# A nanobody against a Bacteroidales XRE family regulator

The nanobody covers a mostly helical surface on an XRE family transcriptional regulator from Bacteroidales, where nonpolar side chains lie among charged and polar ones. Every structure here is computed, and every verdict on binding comes from a prediction about the interface rather than a measurement.

Target sequence: MTNISDRIAILIKEKGISTRALEQAIGCSNGVISRCISKGTDISSLWVSKIIEIHNDINPTWLLTGKGDIYYNTSSTTTQTTELSSLLALIREKEEIIREQDREIGRLEERIRQMTIEKEKHVSDAPISGTANVG

Starting nanobody: QVQLQESGGGLVQAGGSLRLSCAASGYLEDLLSVGWYRQAPGKEREFVAAIWSNGFTYYADSVKGRFTISRDNAKNTVYLQMNSLKPEDTAVYYCAAEEIDGDEYSYWGQGTQVTVSS

Here is the predicted structure of the unmutated complex.
Amino acid sequence: MTNISDRIAILIKEKGISTRALEQAIGCSNGVISRCISKGTDISSLWVSKIIEIHNDINPTWLLTGKGDIYYNTSSTTTQTTELSSLLALIREKEEIIREQDREIGRLEERIRQMTIEKEKHVSDAPISGTANVG
Amino acid sequence: QVQLQESGGGLVQAGGSLRLSCAASGYLEDLLSVGWYRQAPGKEREFVAAIWSNGFTYYADSVKGRFTISRDNAKNTVYLQMNSLKPEDTAVYYCAAEEIDGDEYSYWGQGTQVTVSS
Repeated sequence: MTNISDRIAILIKEKGISTRALEQAIGCSNGVISRCISKGTDISSLWVSKIIEIHNDINPTWLLTGKGDIYYNTSSTTTQTTELSSLLALIREKEEIIREQDREIGRLEERIRQMTIEKEKHVSDAPISGTANVG
Repeated sequence: QVQLQESGGGLVQAGGSLRLSCAASGYLEDLLSVGWYRQAPGKEREFVAAIWSNGFTYYADSVKGRFTISRDNAKNTVYLQMNSLKPEDTAVYYCAAEEIDGDEYSYWGQGTQVTVSS
């Protein structure tokens, strides 16, 4: 049973390119695809969608699931592949938006945490509720 | 740097067998994959077979069932056993390799001629 990294390795050989050339074409860091292949680690949907966009003659169902032929061989198949690649690109774009929103949420959460620490320091330094008479 | 040297090519009758060897100058374990490609006169270079560091192998449809790729890490050598050869298999056969984390696209040997006469 092949996994997606095995099928990406097959695609590279079928296209007559190197793993490094594929990495450069999709814009990932050196080693992302090669380590996925060598170690069997997961690959982000971002990179899968870019592979399908660049190699739009590859059957996405085969790449994602292993079912069917590796290549489409009809014009209607080519149209369907292009539409699937566009939908995957849209999903990738929305994932990036979500990641940016998560970064902003984290920044805002830290700001709230800092504000809470300041309020606790203010209460501790000048205890309004009952410790002002210590002494 | 990886240097590759092919050997084992020659002239053989249709139906015959040859075994190609690809000796690597570096450690085979540091390579992501080693594969064989071939180029006949007037044609583009085409993929034949490859073996990956995890042992996964893959063959072009035209050679499945006739060719077997294998690896001997102790000898730093990859083999291509070619059986039931056809005149259509006539080509220069090239060994190629990729490093796992290297900046190089691929390393290529100089090629070895295989000629299958009918």

Numbering runs sequentially along each chain, not by an antibody scheme. All edits are in the binder, and each mutant is made from, and compared with, the best design so far.

## CDR3 and CDR2 around target K13 and I37

The first edit is E98T in CDR3. E98 forms a salt bridge with target K13, lies against S18 and T19, and hydrogen-bonds to T19. Predicted affinity is far lower, and the edit is dropped. The mutant has no reliable binding pose, probably because the short, neutral threonine cannot replace the glutamate's reach or charge.

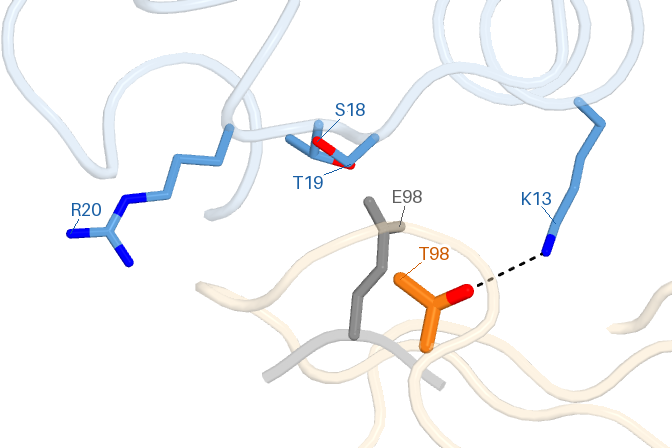
E98T beside target K13, S18, T19 and R20, with the old side chain gray, the new one orange and target residues blue. In every panel, a dashed line is a polar contact in that particular model; the text follows the consensus of the predictions, so the two can differ.

Next come D30R and W52F. D30 in CDR1 has no stable target contact, while W52 in CDR2 rests on target A9, K13 and I37. This mutant is expected to be a stronger binder, and both edits stay. F52 keeps the same partners and R30 gains none. The smaller ring may fit better, though an indirect effect of the charge reversal is also possible.

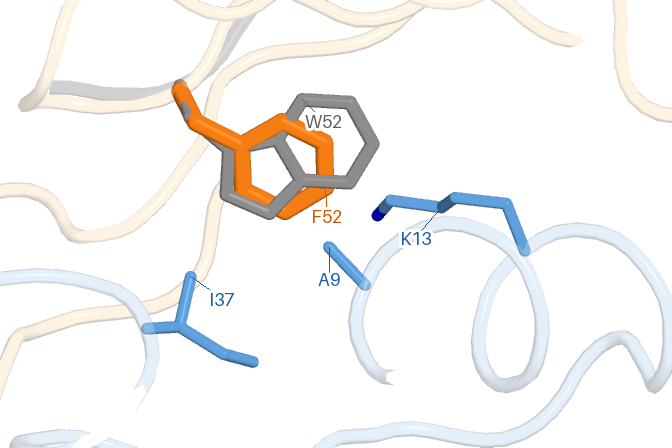
W52F with target A9, K13 and I37.

N54S shortens a CDR2 residue that hydrogen-bonds to the backbone of target I37. Predicted affinity is higher, so the edit is carried forward. S54 only brushes target D6, I37 and S38, but binder S53 gains a hydrogen bond to S38, while E98 loses its packing against target T19. A smaller side chain may let the loop settle more comfortably.

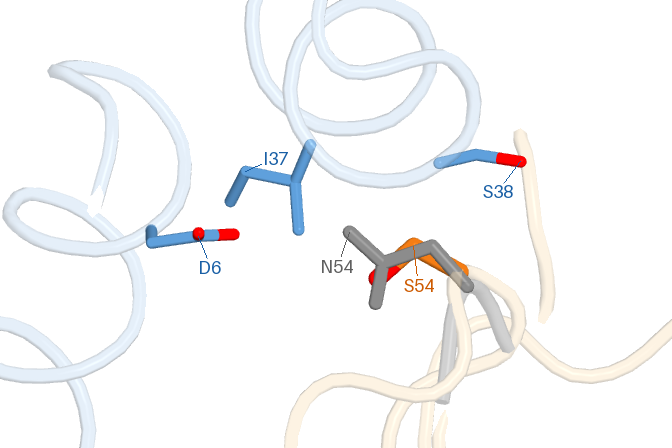
N54S with target D6, I37 and S38.

## The loops facing the target's helices

Y58R replaces a CDR2 tyrosine that lies along target I10, K13 and E14 and hydrogen-bonds to E14. A much weaker binder is expected, and Y58 stays. The mutant cannot be placed with confidence. Arginine could in principle pair with E14, but losing the ring and bringing positive charge near K13 probably cost more.

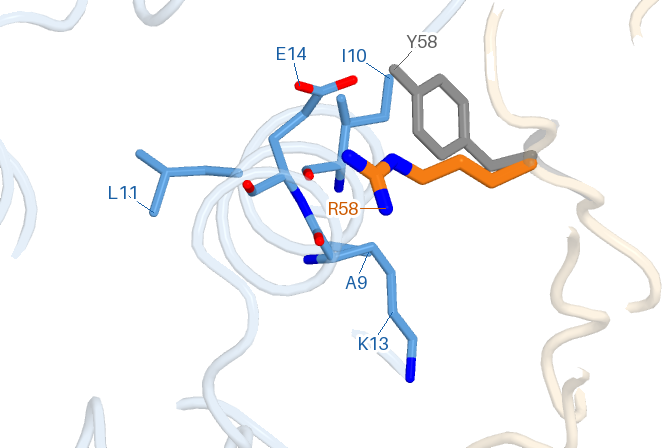
Y58R laid onto the earlier pose, near target I10, K13 and E14.

L32Q and G102A arrive together. L32 in CDR1 contacts target T19, S34, I37 and S38, and G102 in CDR3 grazes target R20 and N30. Predicted affinity falls sharply, and neither is kept. No dependable complex emerges. Glutamine may be too polar beside I37, or alanine may restrict a turn that needs glycine.

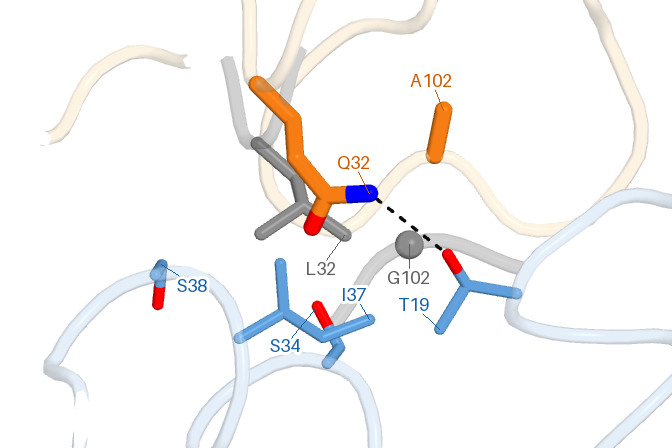
L32Q and G102A, with target T19, S34, I37 and S38.

A50D and F56R both alter CDR2, where A50 lightly touches target K13 and F56 covers target T2, D6 and I10. The pair is expected to bind far more weakly and is discarded. Its pose is uncertain. Each new charge has an opposite charge nearby, but that may not repay the cost of shedding water and losing the ring.

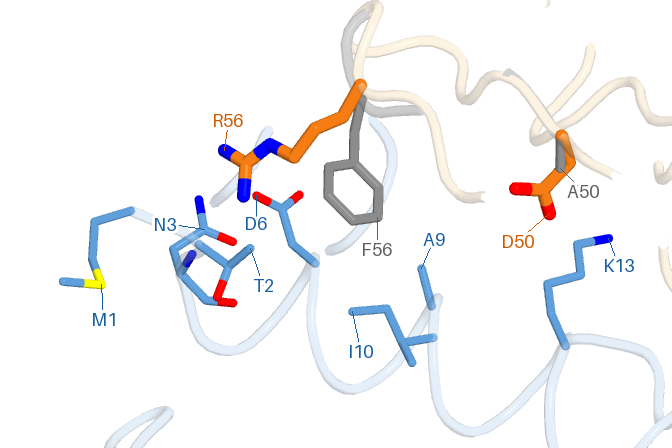
A50D and F56R laid onto the earlier pose, near target T2, D6, I10 and K13.

L28I changes a CDR1 residue with no lasting target contact. Predicted affinity is about the same, and L28 remains. The isoleucine also stays clear of the target, which likely explains the tolerance, although binder S53 loses its hydrogen bond to target S38.

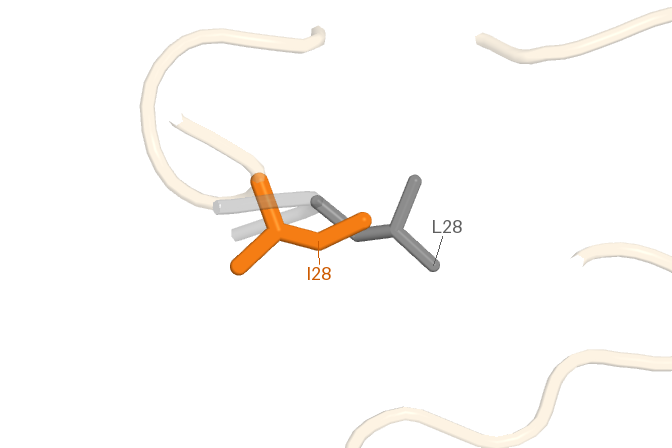
L28I, with no target residue close enough to draw.

F56Y adds a hydroxyl to the CDR2 ring that covers target T2, D6 and I10. Predicted affinity is much lower, so phenylalanine stays. The mutant finds no convincing pose, which suggests that this site lacks either room or a hydrogen-bond partner for the hydroxyl.

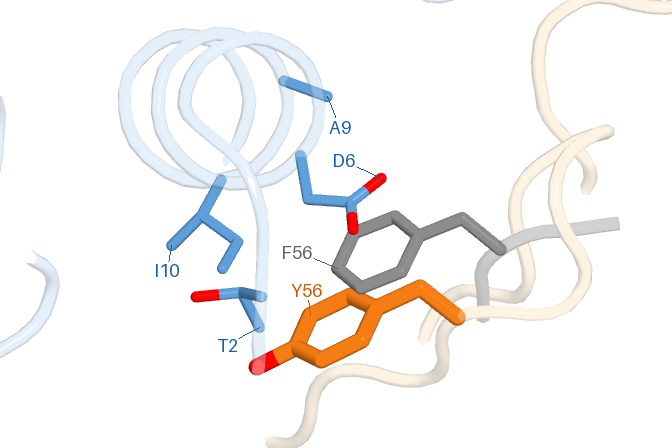
F56Y with target T2, D6, A9 and I10.

S33G removes a CDR1 side chain that now only just reaches target K13. The mutant is expected to be a weaker binder and is set aside. G33 has no stable contact, and binder S53 loses its bond to target S38, although E98 regains packing against target T19. Glycine may leave the loop too flexible.

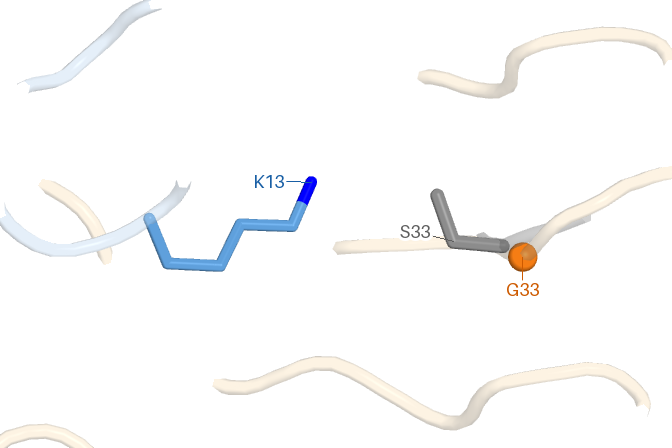
S33G with target K13.

## Around target S38 and the N-terminal helix

L32V and S53G trim CDR1 and CDR2. L32 lies against target T19, S34, I37 and S38, and S53 hydrogen-bonds to that same S38. Predicted affinity rises, making this the best design so far. V32 keeps target S34 and I37, while G53 merely brushes S38. Binder S54 gains a backbone-to-backbone hydrogen bond with S38, and E98 again packs against target T19, but D101 loses its bonds to target S34 and its packing against R35. Less bulk may let the backbones meet, though neither edit can be credited alone.

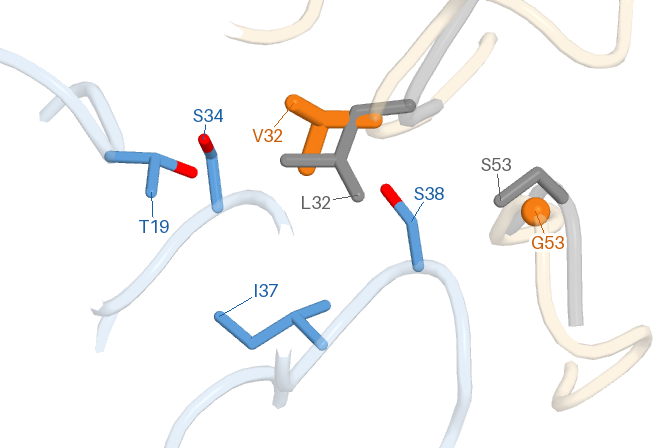
L32V and S53G with target T19, S34, I37 and S38.

The next mutant combines F52I and G102L. F52 rests on target A9, K13 and I37, and the G102 backbone hydrogen-bonds to target N30. Expected binding is far weaker, and both edits are dropped. With no trustworthy pose, the cause is open: isoleucine may be a poor substitute for a flat ring, or leucine may distort CDR3.

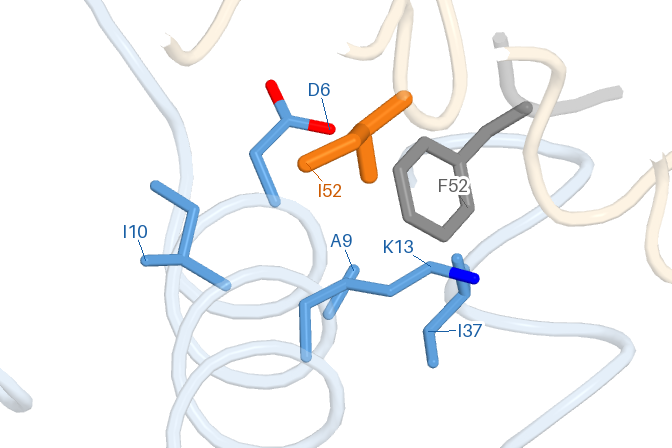
F52I with target A9, K13 and I37.

G53Y and F56R change the CDR2 glycine that brushes target S38 and the ring now covering target T2, D6, A9 and I10. Predicted affinity drops steeply, and the pair is rejected. The binder has no well-defined placement. Tyrosine might crowd the loop, and arginine probably suits the nonpolar A9 and I10 poorly.

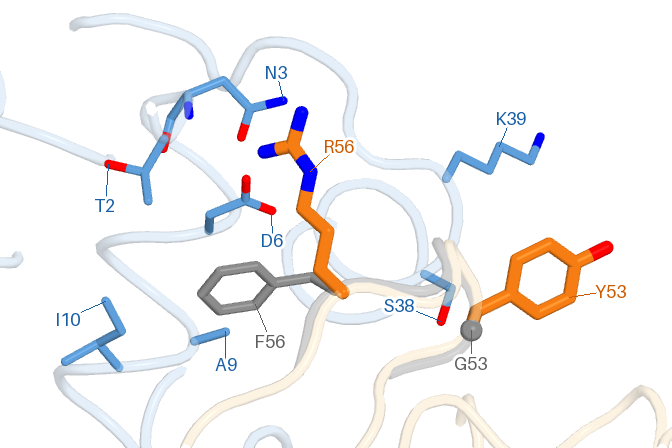
G53Y and F56R laid onto the earlier pose, near target D6, A9, I10 and S38.

S54W is paired with Y105F. S54 shares a backbone hydrogen bond with target S38, while Y105 in CDR3 lies against target R20 and Q24 and hydrogen-bonds to Q24. The prediction is a much weaker binder, so neither stays. W54 keeps the backbone bond, hydrogen-bonds to target D6, and packs against D6, S38, K39 and G40. F105 makes no stable contact. The loss in CDR3, the bulk in CDR2, or both could be responsible.

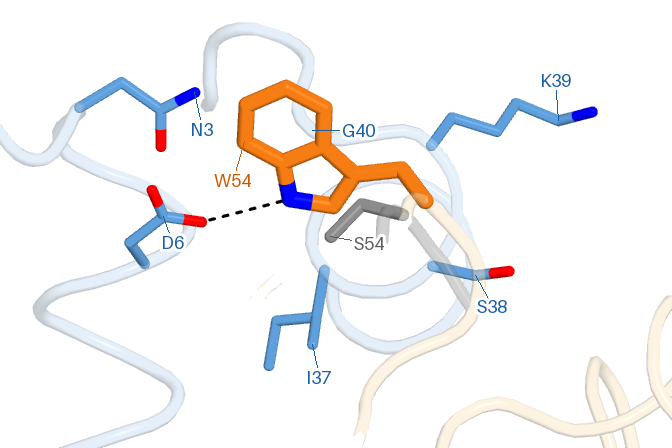
S54W with target D6, S38, K39 and G40.

S54R alone replaces that same serine, whose backbone bonds to target S38. Predicted affinity is far lower, and serine is retained. R54 forms a salt bridge with target D6, hydrogen-bonds to S5 and the I37 backbone, and lies along S38, K39 and G40. Binder D101 also gains a backbone bond to target S34. However, the backbone bond to S38 disappears and binder F56 loses target A9. Those losses may outweigh the gains, though the contacts alone do not explain so large a drop.

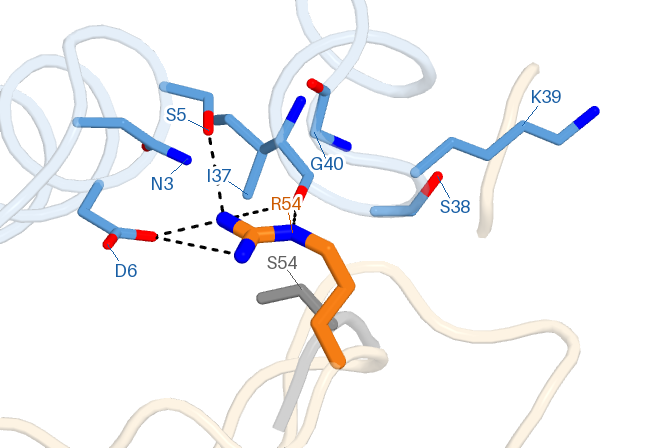
S54R with target S5, D6, I37, S38, K39 and G40.

F56R now appears by itself, replacing the ring over target T2, D6, A9 and I10. It is expected to bind much more weakly and is not kept. No reliable pose is found. This edit alone could therefore account for both earlier pairs containing it, probably through lost nonpolar packing.

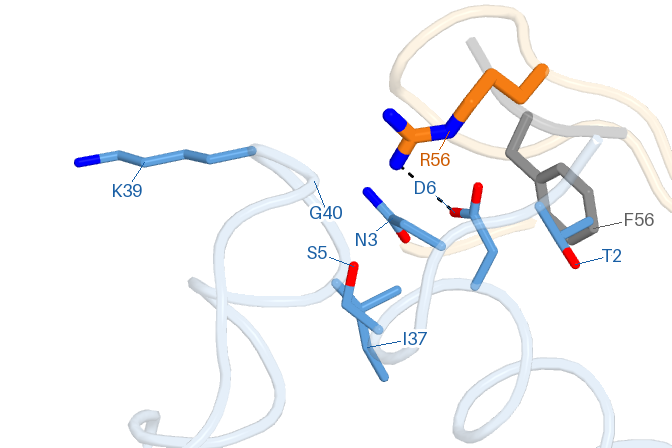
F56R with target T2, N3, S5 and D6.

## CDR1 and CDR3 around target S34

V32I and F56L are both nonpolar swaps. V32 touches target S34 and I37, and F56 covers target T2, D6, A9 and I10. Predicted affinity is much lower, and both are discarded. I32 touches target T19 and S34, while L56 reaches only target D6. Binder S54 loses its backbone bond to target S38, and E98 its packing against target T19. Leucine seems unable to span the ring's patch, although I32 may contribute.

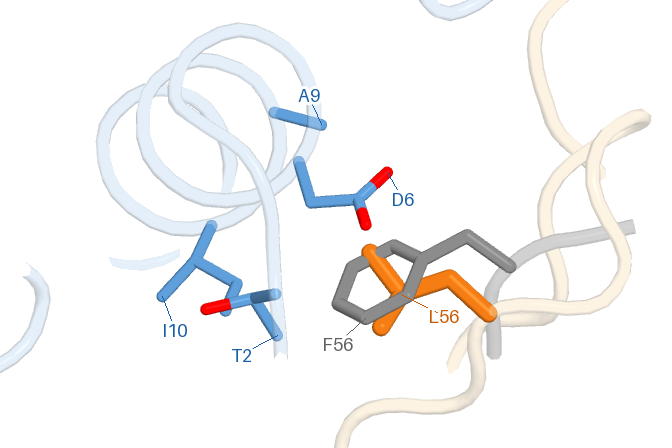
F56L with target T2, D6, A9 and I10.

V32L with I100L alters the valine on target S34 and I37 and a CDR3 isoleucine on target S38. A far weaker binder is predicted, leaving the best design so far unchanged. L32 recovers its earlier contacts, including target T19 and S38, while L100 shifts to target S34. The leucines may compete for space there.

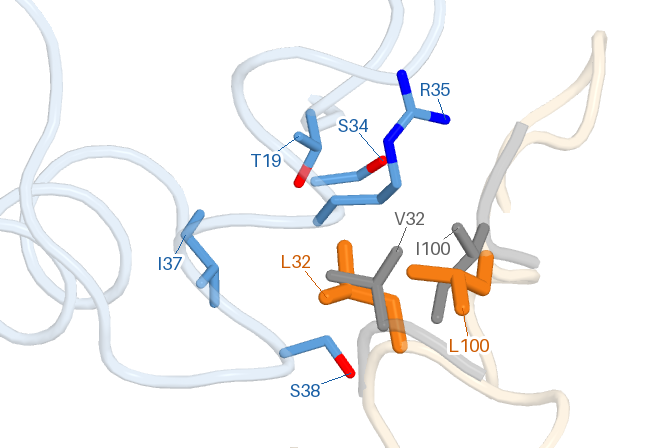
V32L and I100L with target T19, S34, I37 and S38.

Y105R replaces the CDR3 tyrosine that rests on target R20 and Q24 and hydrogen-bonds to Q24. Predicted affinity is higher, and the edit is kept. R105 forms a salt bridge with target E23, hydrogen-bonds to T19, N30 and S34, and packs against R20. Binder I100 gains a backbone bond to target S34 and packing against R35, while D101 loses a backbone bond to target N30. The new polar network probably outweighs repulsion from the nearby positive charge of R20.

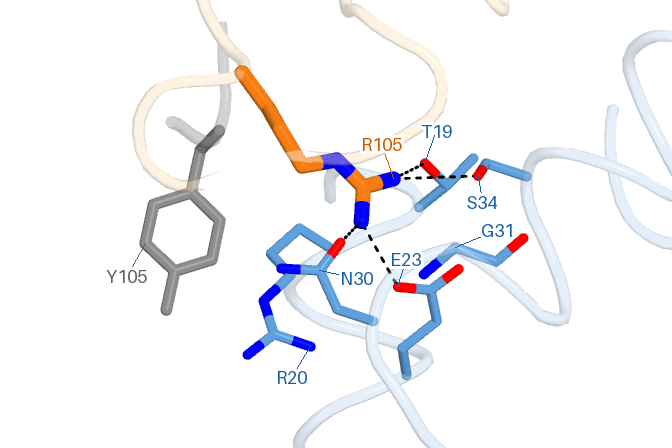
Y105R, with the old binder laid onto the new pose, near target T19, R20, E23, N30 and S34.

## The whole interface

The best design overall carries D30R, L32V, W52F, S53G, N54S and Y105R. Its modelled interface is confident, and its predicted affinity is far higher than that of the starting nanobody.

Final sequence: QVQLQESGGGLVQAGGSLRLSCAASGYLERLVSVGWYRQAPGKEREFVAAIFGSGFTYYADSVKGRFTISRDNAKNTVYLQMNSLKPEDTAVYYCAAEEIDGDERSYWGQGTQVTVSS

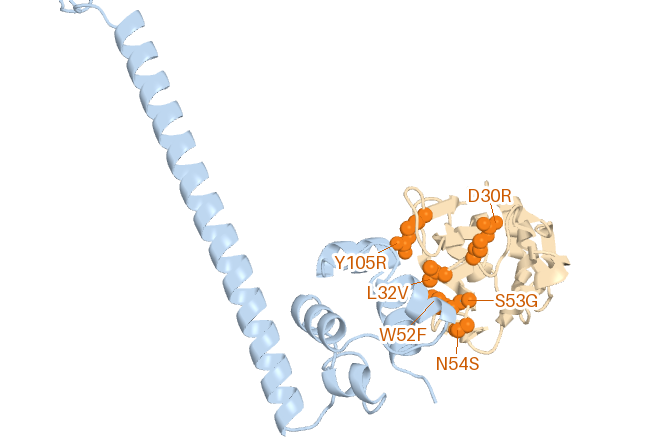
The final complex, with the target pale blue, the binder pale orange and side chains that differ from the start as orange spheres.

The predictions favor aromatic rings at binder positions 52, 56 and 58, laid over target A9, I10 and K13. Position 56 prefers phenylalanine even to tyrosine. Near target I37 and S38, they favor small binder residues: serine at 54, and valine at 32 together with glycine at 53. In CDR3, they favor long, charged side chains, with E98 bonding to target T19 and R105 reaching target E23.

They argue against arginine at binder positions 54, 56 or 58, threonine at 98 and glycine at 33. Keeping I100 and G102 is prudent, though each is changed only alongside another edit. Added contacts alone do not ensure higher predicted affinity, especially when they come at the expense of ring packing or the backbone bond to target S38.